Fitting a small helical binder to a bacterial acetyltransferase

The site on this bacterial acetyltransferase posed a mixed chemical problem. Exposed leucines and valines lay among acidic side chains and an arginine, so a binder had to cover a nonpolar patch while accommodating charged groups that are costly to take out of water.

The target sequence was: MDLAKMLASIKIERRAELVTVVSLPEPVAQGDGVHAVLTEVEGTTVITTLDEAERRGWPANFVAVWLTVQVHSSLEAVGLTAAISRALTERQIPCNVLAGFYHDHLLVPVDRADEAVATLESLAEPAN

The starting binder, 94 residues long, was: SRKAEMKRNVRRGMRLLKGPAFDKIRKNYMVAMVYFLLENLLRGESPESVERAYNYILRALERQVREGKLSEEDAERLRAIAEEGFEEFRRENQ

Here is the predicted structure of the unmutated complex.
């Protein structure tokens, strides 16, 4: 599937629950509100809901919206991630990309999420 | 209708949050959190999801005041907007 066809069908799903990202010195199991775990040399990076962070006593200084790019594309998408990243960069919107097996996911600051979704969905419109 | 009135009131709250009344505390993330709640109300997110977000916001506002990051007056202004929106949403979804 070529890039233009993927962009024309692009849909962004916004999760209703806000998340935060923390670095912890010990391993953490996925489950409950813990949606992603990444091992790094400095510690374990955890992406979790705000409710879960509160229950665990973890800091929630970065508050983000989880966006999912609904195109089935991670193995076949030549240029999709680049197009998404370029579009957000042109608007100066911070984003953190998570490459899932089936979908790309994005974490964007809560105060920029509306704009981020609108920007990404505009990629489905024909270029003028 | 009452649903249309609820949406107009929620949108008014969203405009207030982005307007000059909140400029002094714009950098405190609670402003964006209340805005996000109001967006969820307009999108018609599930009542359970909306209620969890609302309750988190109430607890977070209390923590911000306790930690000296937000004045009681500013927290009350944010709480009032969140509460008004949530109560109207709840009435429309009973």
């Amino acid at each position: 599937m070529d890039l233009a066809k993927m962009l024309a069908s692009i849909k962004i799903e916004r999760r209703a629950e806000l998340v935060t990202v923390v670095s912890l010195p010990e391993p953490v199991a996925q489950g409950d509100g813990v949606h992603a775990v990444l091992t790094e040399v400095e510690g374990t990076t955890v992406i979790t809901t705000l409710d879960e962070a509160e229950r665990r006593g973890w800091p929630a200084n970065f508050v983000a919206v989880w966006l999912t790019v609904q195109v089935h594309s991670s193995l076949e998408a030549v240029g999709l991630t680049a197009a998404i990243s370029r579009a957000l960069t042109e608007r100066q919107i911070p984003c953190n990309v998570l490459a899932g097996f089936y979908h790309d996911h994005l974490l964007v600051p809560v105060d920029r999420a509306d704009e981020a979704v609108a920007t990404l969905e505009s990629l489905a419109e024909p270029a003028n | 209708s009452r649903k249309a009135e609820m949406k107009r009131n929620v949108r008014r709250g969203m405009r207030l949050l982005k307007g000059p009344a909140f400029d002094k505390i714009r950098k405190n993330y609670m402003v964006a959190m209340v805005y996000f709640l109001l967006e969820n109300l307009l999108r018609g997110e599930s009542p359970e999801s909306v209620e969890r977000a609302y309750n988190y916001i109430l607890r977070a506002l209390e923590r911000q005041v306790r930690e000296g990051k937000l004045s009681e007056e500013d927290a009350e202004r944010l709480r009032a907007i969140a509460e008004e929106g949530f109560e109207e949403f709840r009435r429309e979804n009973q």

All structures and binding outcomes here were predicted computationally, and none was measured in an experiment.

The binder's second helix lay across the target's Leu18, Leu50, Val63, Val65 and Val110, while its third helix offered arginines to the target's Glu17, Asp51 and Glu54. Each round made one edit to the baseline, meaning the best design so far.

The first round changed the binder's arginine 43 to lysine, and the computed binding was far weaker. Arg43, on the second helix, had rested against the target's Arg14 despite their shared positive charge. Lysine kept the charge, yet no reliable complex was predicted. The flat guanidinium groups of two arginines can stack, which may be what lysine could not imitate.

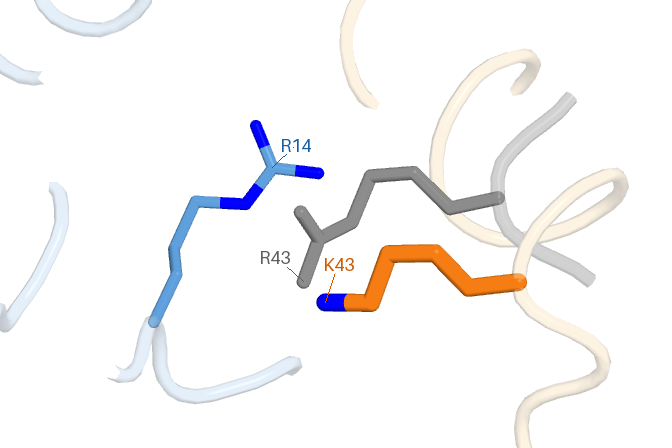
Arginine 43 to lysine beside the target's Arg14, with the old side chain in gray, the new one in orange and the target residue in blue. These views use one predicted model apiece and draw its polar contacts as dashes; the description keeps to bonds found in a majority of the models.

Changing phenylalanine 36 to valine was predicted to reduce affinity sharply. From the middle of the second helix, Phe36 had reached the target's Arg14, Ala16, Leu18, Val65 and Val110. With valine the binder's placement became uncertain, probably because so short a side chain could not span that largely nonpolar surface.

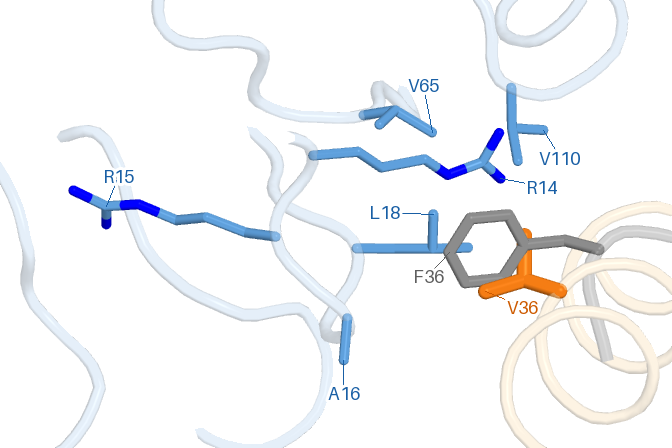
Phenylalanine 36 to valine among the target's Arg14, Ala16, Leu18, Val65 and Val110.

In the model, tyrosine 35 to tryptophan appeared to leave the binder much worse at binding. Tyr35, also on the second helix, had only grazed the target's Asp114, but the variant found no convincing position. That faint contact did not explain the loss, although the larger ring may have been hard to accommodate.

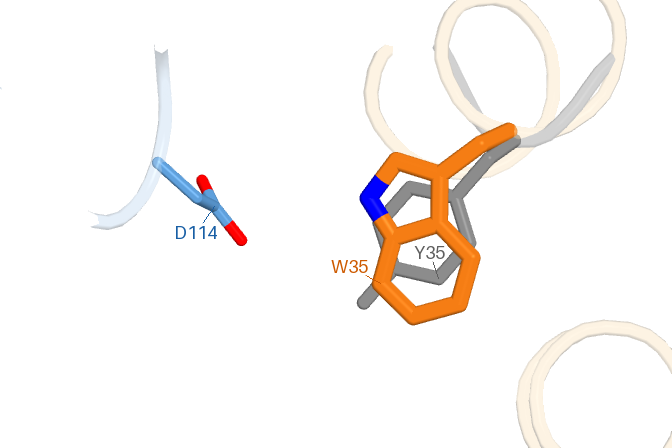
Tyrosine 35 to tryptophan, overlaid on the earlier pose, near the target's Asp114.

Tyrosine 29 to phenylalanine gave a large boost in predicted affinity and became the baseline. Both rings, on the second helix, lay against the target's Val63. The edit removed only a hydroxyl, suggesting that a wholly nonpolar side chain better suited this hydrophobic neighbor.

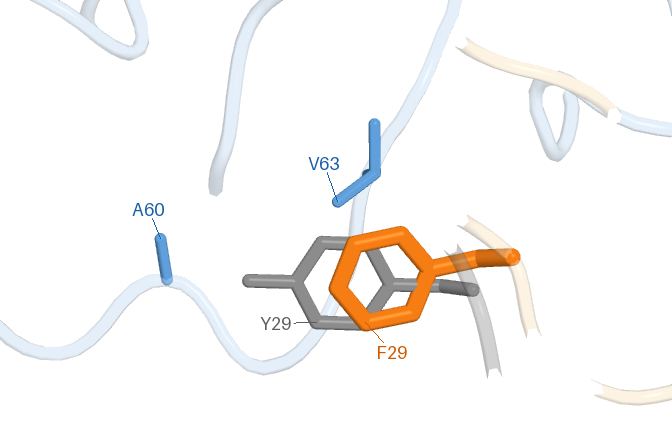
Tyrosine 29 to phenylalanine near the target's Ala60 and Val63.

For arginine 43 to glutamine, the prediction was a steep decline from the baseline. Glutamine removed the like charge next to the target's Arg14, but the complex could no longer be placed with confidence. The arginine's packing seemed to be worth more than any repulsion cost.

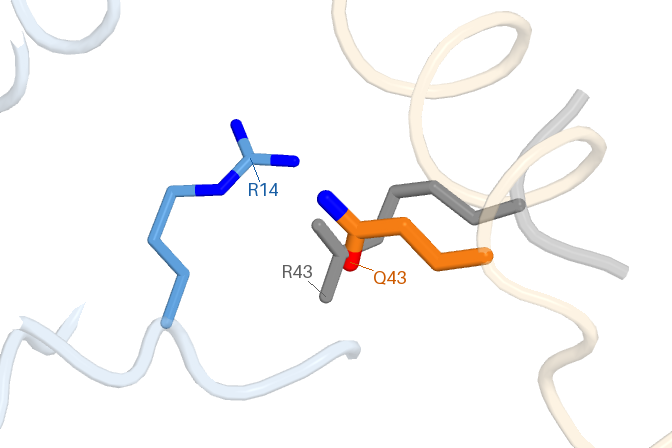
Arginine 43 to glutamine beside the target's Arg14.

Computed binding for leucine 41 to methionine was essentially unaltered, and the edit was not kept. Neither side chain at this second-helix position touched the target consistently, so the exchange presumably had little to act on.

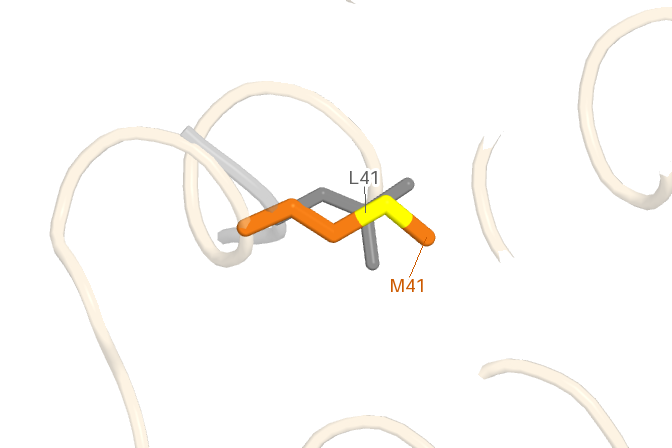
Leucine 41 to methionine, with no target residue close enough to draw.

Serine 49 to valine, on the third helix, was predicted to enhance affinity and was carried forward. Serine had scarcely reached the target's Ala16 and Glu17, whereas valine settled against Ala16. Its methyl groups plausibly made a better partner for alanine than a hydroxyl had.

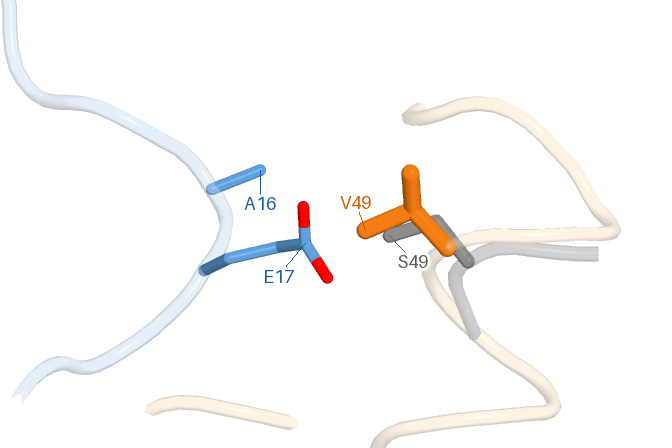
Serine 49 to valine near the target's Ala16 and Glu17.

Leucine 41 to methionine, tried on this new baseline, left the modelled binding no better or worse. The position again lacked a steady target contact. Elsewhere, the binder's Glu39 gained packing against the target's Arg14 without evident benefit, and leucine stayed.

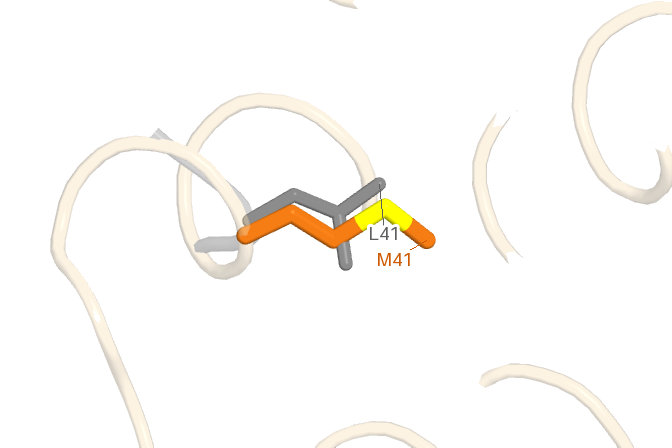
Leucine 41 to methionine in this round, with no target residue near enough to show.

Asparagine 40 to proline greatly lowered the predicted affinity. Asn40 had hydrogen-bonded to the target's Arg14 and to the backbone of its Ala16, while also nestling against that alanine. Proline cannot make those side-chain bonds and tends to kink a helix, and either effect could explain why the variant had no dependable binding position.

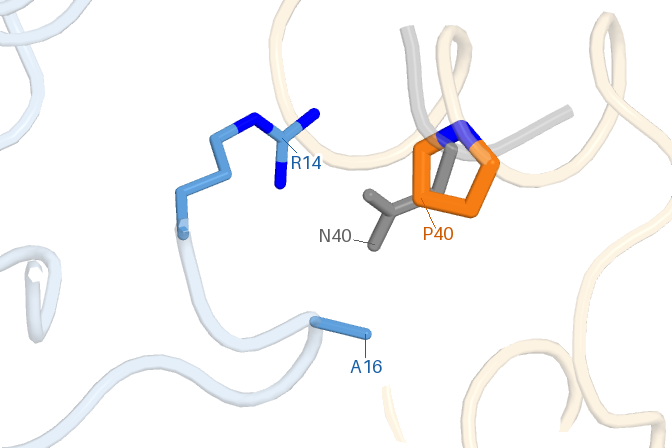
Asparagine 40 to proline, overlaid on the earlier pose, with the target's Arg14 and Ala16.

Glutamate 88 to alanine brought no real departure from the baseline in predicted affinity and was set aside. This fourth-helix position had no lasting target contact before or after. A salt bridge appeared between the binder's Arg52 and the target's Asp51, a reminder that an added contact need not mean a better design.

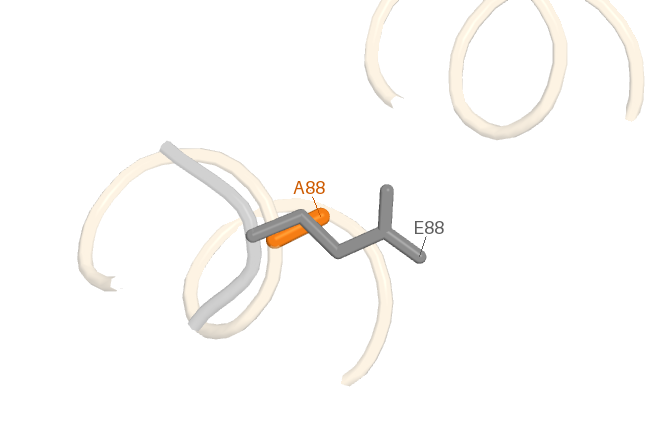
Glutamate 88 to alanine, with no target residue within drawing range.

With asparagine 40 to leucine, the computed binding was far weaker, and no trustworthy complex emerged. Leucine is close to asparagine in size and comfortable in a helix, but its side chain cannot hydrogen-bond to the target's Arg14 or Ala16. Taken with the proline result, this pointed to the lost hydrogen bonds as the shared cause.

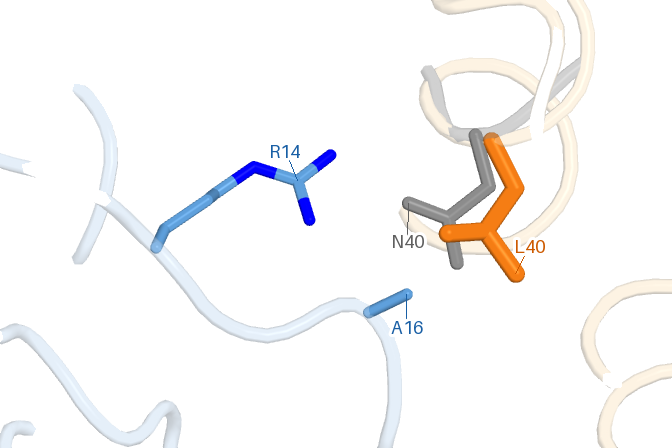
Asparagine 40 to leucine, overlaid on the earlier pose, with the target's Arg14 and Ala16.

Phenylalanine 29 to valine was an affinity-enhancing edit in the model and joined the baseline. Valine kept the contact with the target's Val63, and the binder's Val49 now also touched the target's Glu17. The order of preference, valine over phenylalanine over tyrosine, suggested that a compact nonpolar group let the binder seat more snugly.

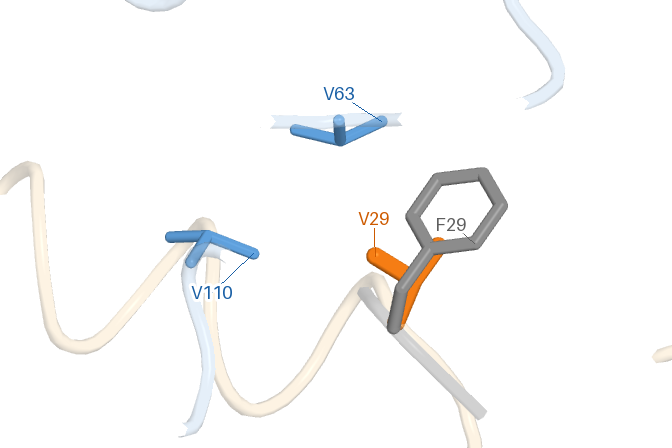
Phenylalanine 29 to valine near the target's Val63 and Val110.

Alanine 32 to lysine appeared to make the modelled binding much worse. Like alanine, lysine at this second-helix position lay against the target's Val110 and Asp111, and it even added a salt bridge to Asp111. The contacts did not account for the loss, though confining a long, charged side chain where a methyl had fitted may have been costly.

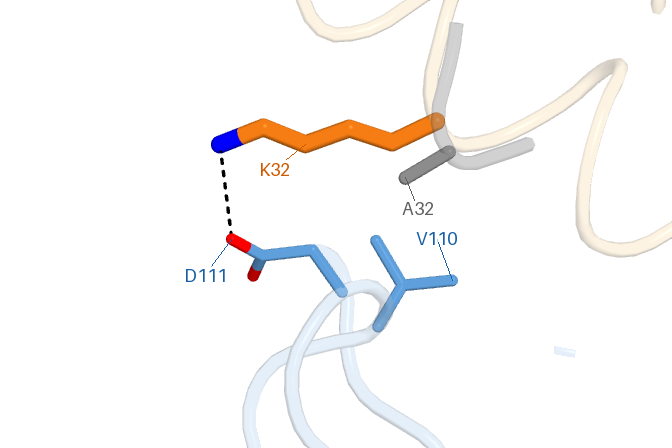
Alanine 32 to lysine beside the target's Val110 and Asp111.

According to the model, tyrosine 56 to arginine probably lowered affinity by a wide margin. The ring had extended from the third helix across the target's Leu50, Asp51 and Glu54. Arginine offered a charge complementary to those acids, yet the binder's position became doubtful, perhaps because it covered the leucine less well.

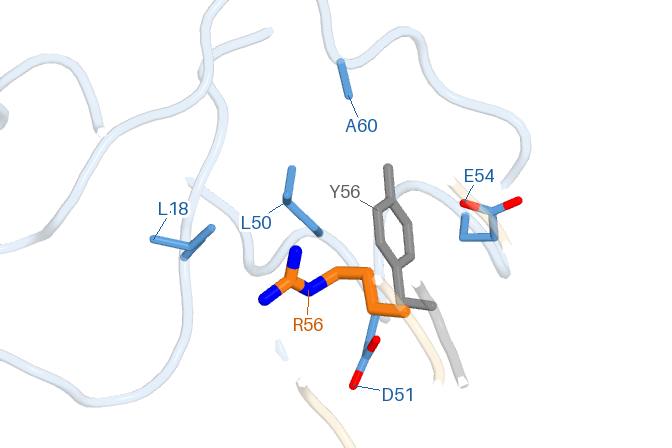
Tyrosine 56 to arginine among the target's Leu18, Leu50, Asp51, Glu54 and Ala60.

After glutamate 39 to leucine, predicted affinity fell far below the baseline. Glu39, on the second helix, had formed a salt bridge with the target's Arg14 while sitting near its like-charged Asp114. Leucine removed both attraction and repulsion and gave no reliable complex, so the salt bridge was probably the more important.

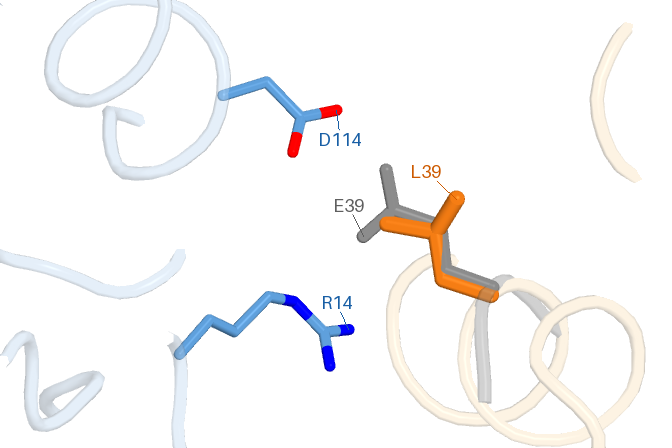
Glutamate 39 to leucine, overlaid on the earlier pose, with the target's Arg14 and Asp114.

Computed binding for phenylalanine 36 to leucine was much weaker. Although larger than valine, leucine likewise left the binder without a credible placement. The patch around the target's Leu18, Val65 and Val110 seemed to need the breadth of an aromatic ring as well as its hydrophobicity.

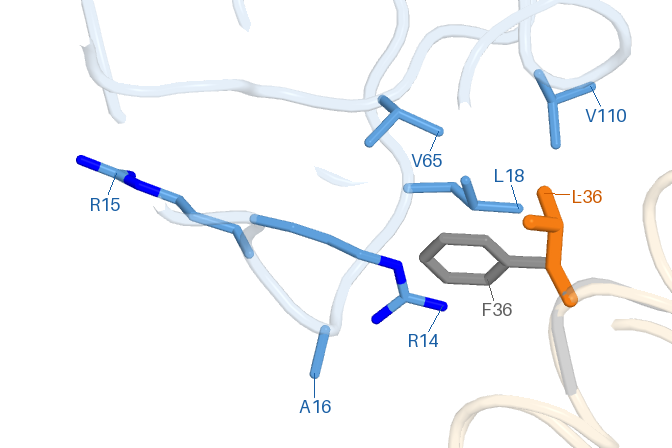
Phenylalanine 36 to leucine, overlaid on the earlier pose, among the target's Arg14, Ala16, Leu18, Val65 and Val110.

Arginine 43 to aspartate was predicted to be strongly affinity-reducing. Aspartate might have paired with the target's Arg14, but it held no steady contact, and the binder shifted. The binder's Glu39 lost its salt bridge to that arginine, and its Val49 came away from the target's Ala16 and Glu17. Positive, neutral and negative replacements had all fared badly, implying that arginine's reach and shape mattered here.

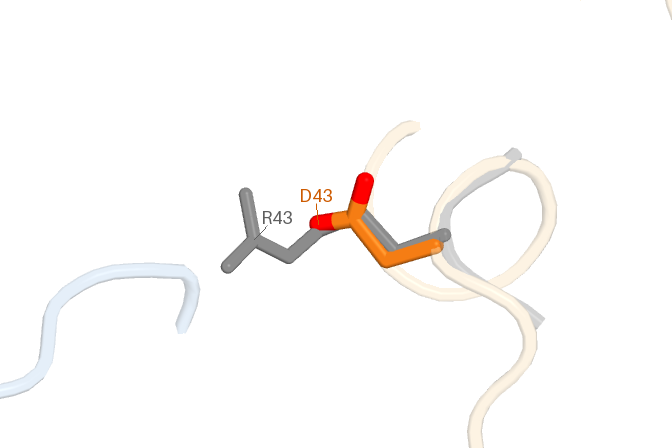
Arginine 43 to aspartate, with the old binder overlaid on the new pose and no target residue close enough to draw.

The best design overall carried tyrosine 29 to valine, by way of phenylalanine, and serine 49 to valine. Its interface was modelled with confidence, and its predicted binding was far better than that of the start.

Its sequence was: SRKAEMKRNVRRGMRLLKGPAFDKIRKNVMVAMVYFLLENLLRGESPEVVERAYNYILRALERQVREGKLSEEDAERLRAIAEEGFEEFRRENQ

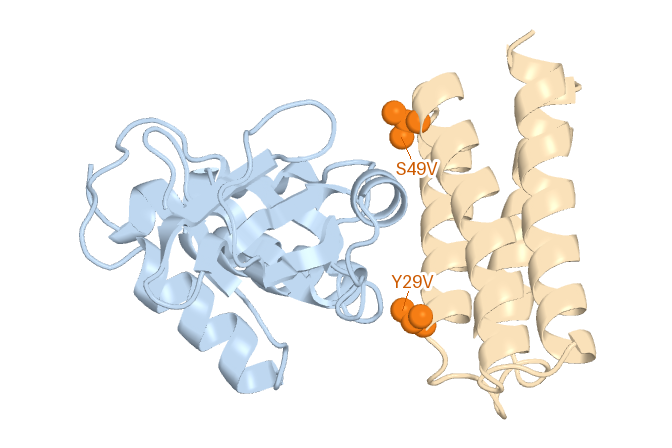
The final complex, with the target in pale blue, the binder in pale orange and the side chains that differ from the start as orange spheres.

Against this target, the predictions favored a binder with aromatic Phe36 on the nonpolar patch and Tyr56 over the target's Leu50. Around the target's Arg14, they favored the binder's Glu39 for a salt bridge, Asn40 for hydrogen bonds and Arg43 for packing. Small nonpolar side chains did best at binder positions 29, 32 and 49. The binder's Met33 added hydrophobic contact, and its Arg52, Arg59 and Arg63 paired with target acids, though none of these was varied. The predictions argued against shrinking Phe36, enlarging Ala32 or Tyr35, making Glu39 or Asn40 nonpolar, and introducing a charge merely because the target had an opposite one nearby.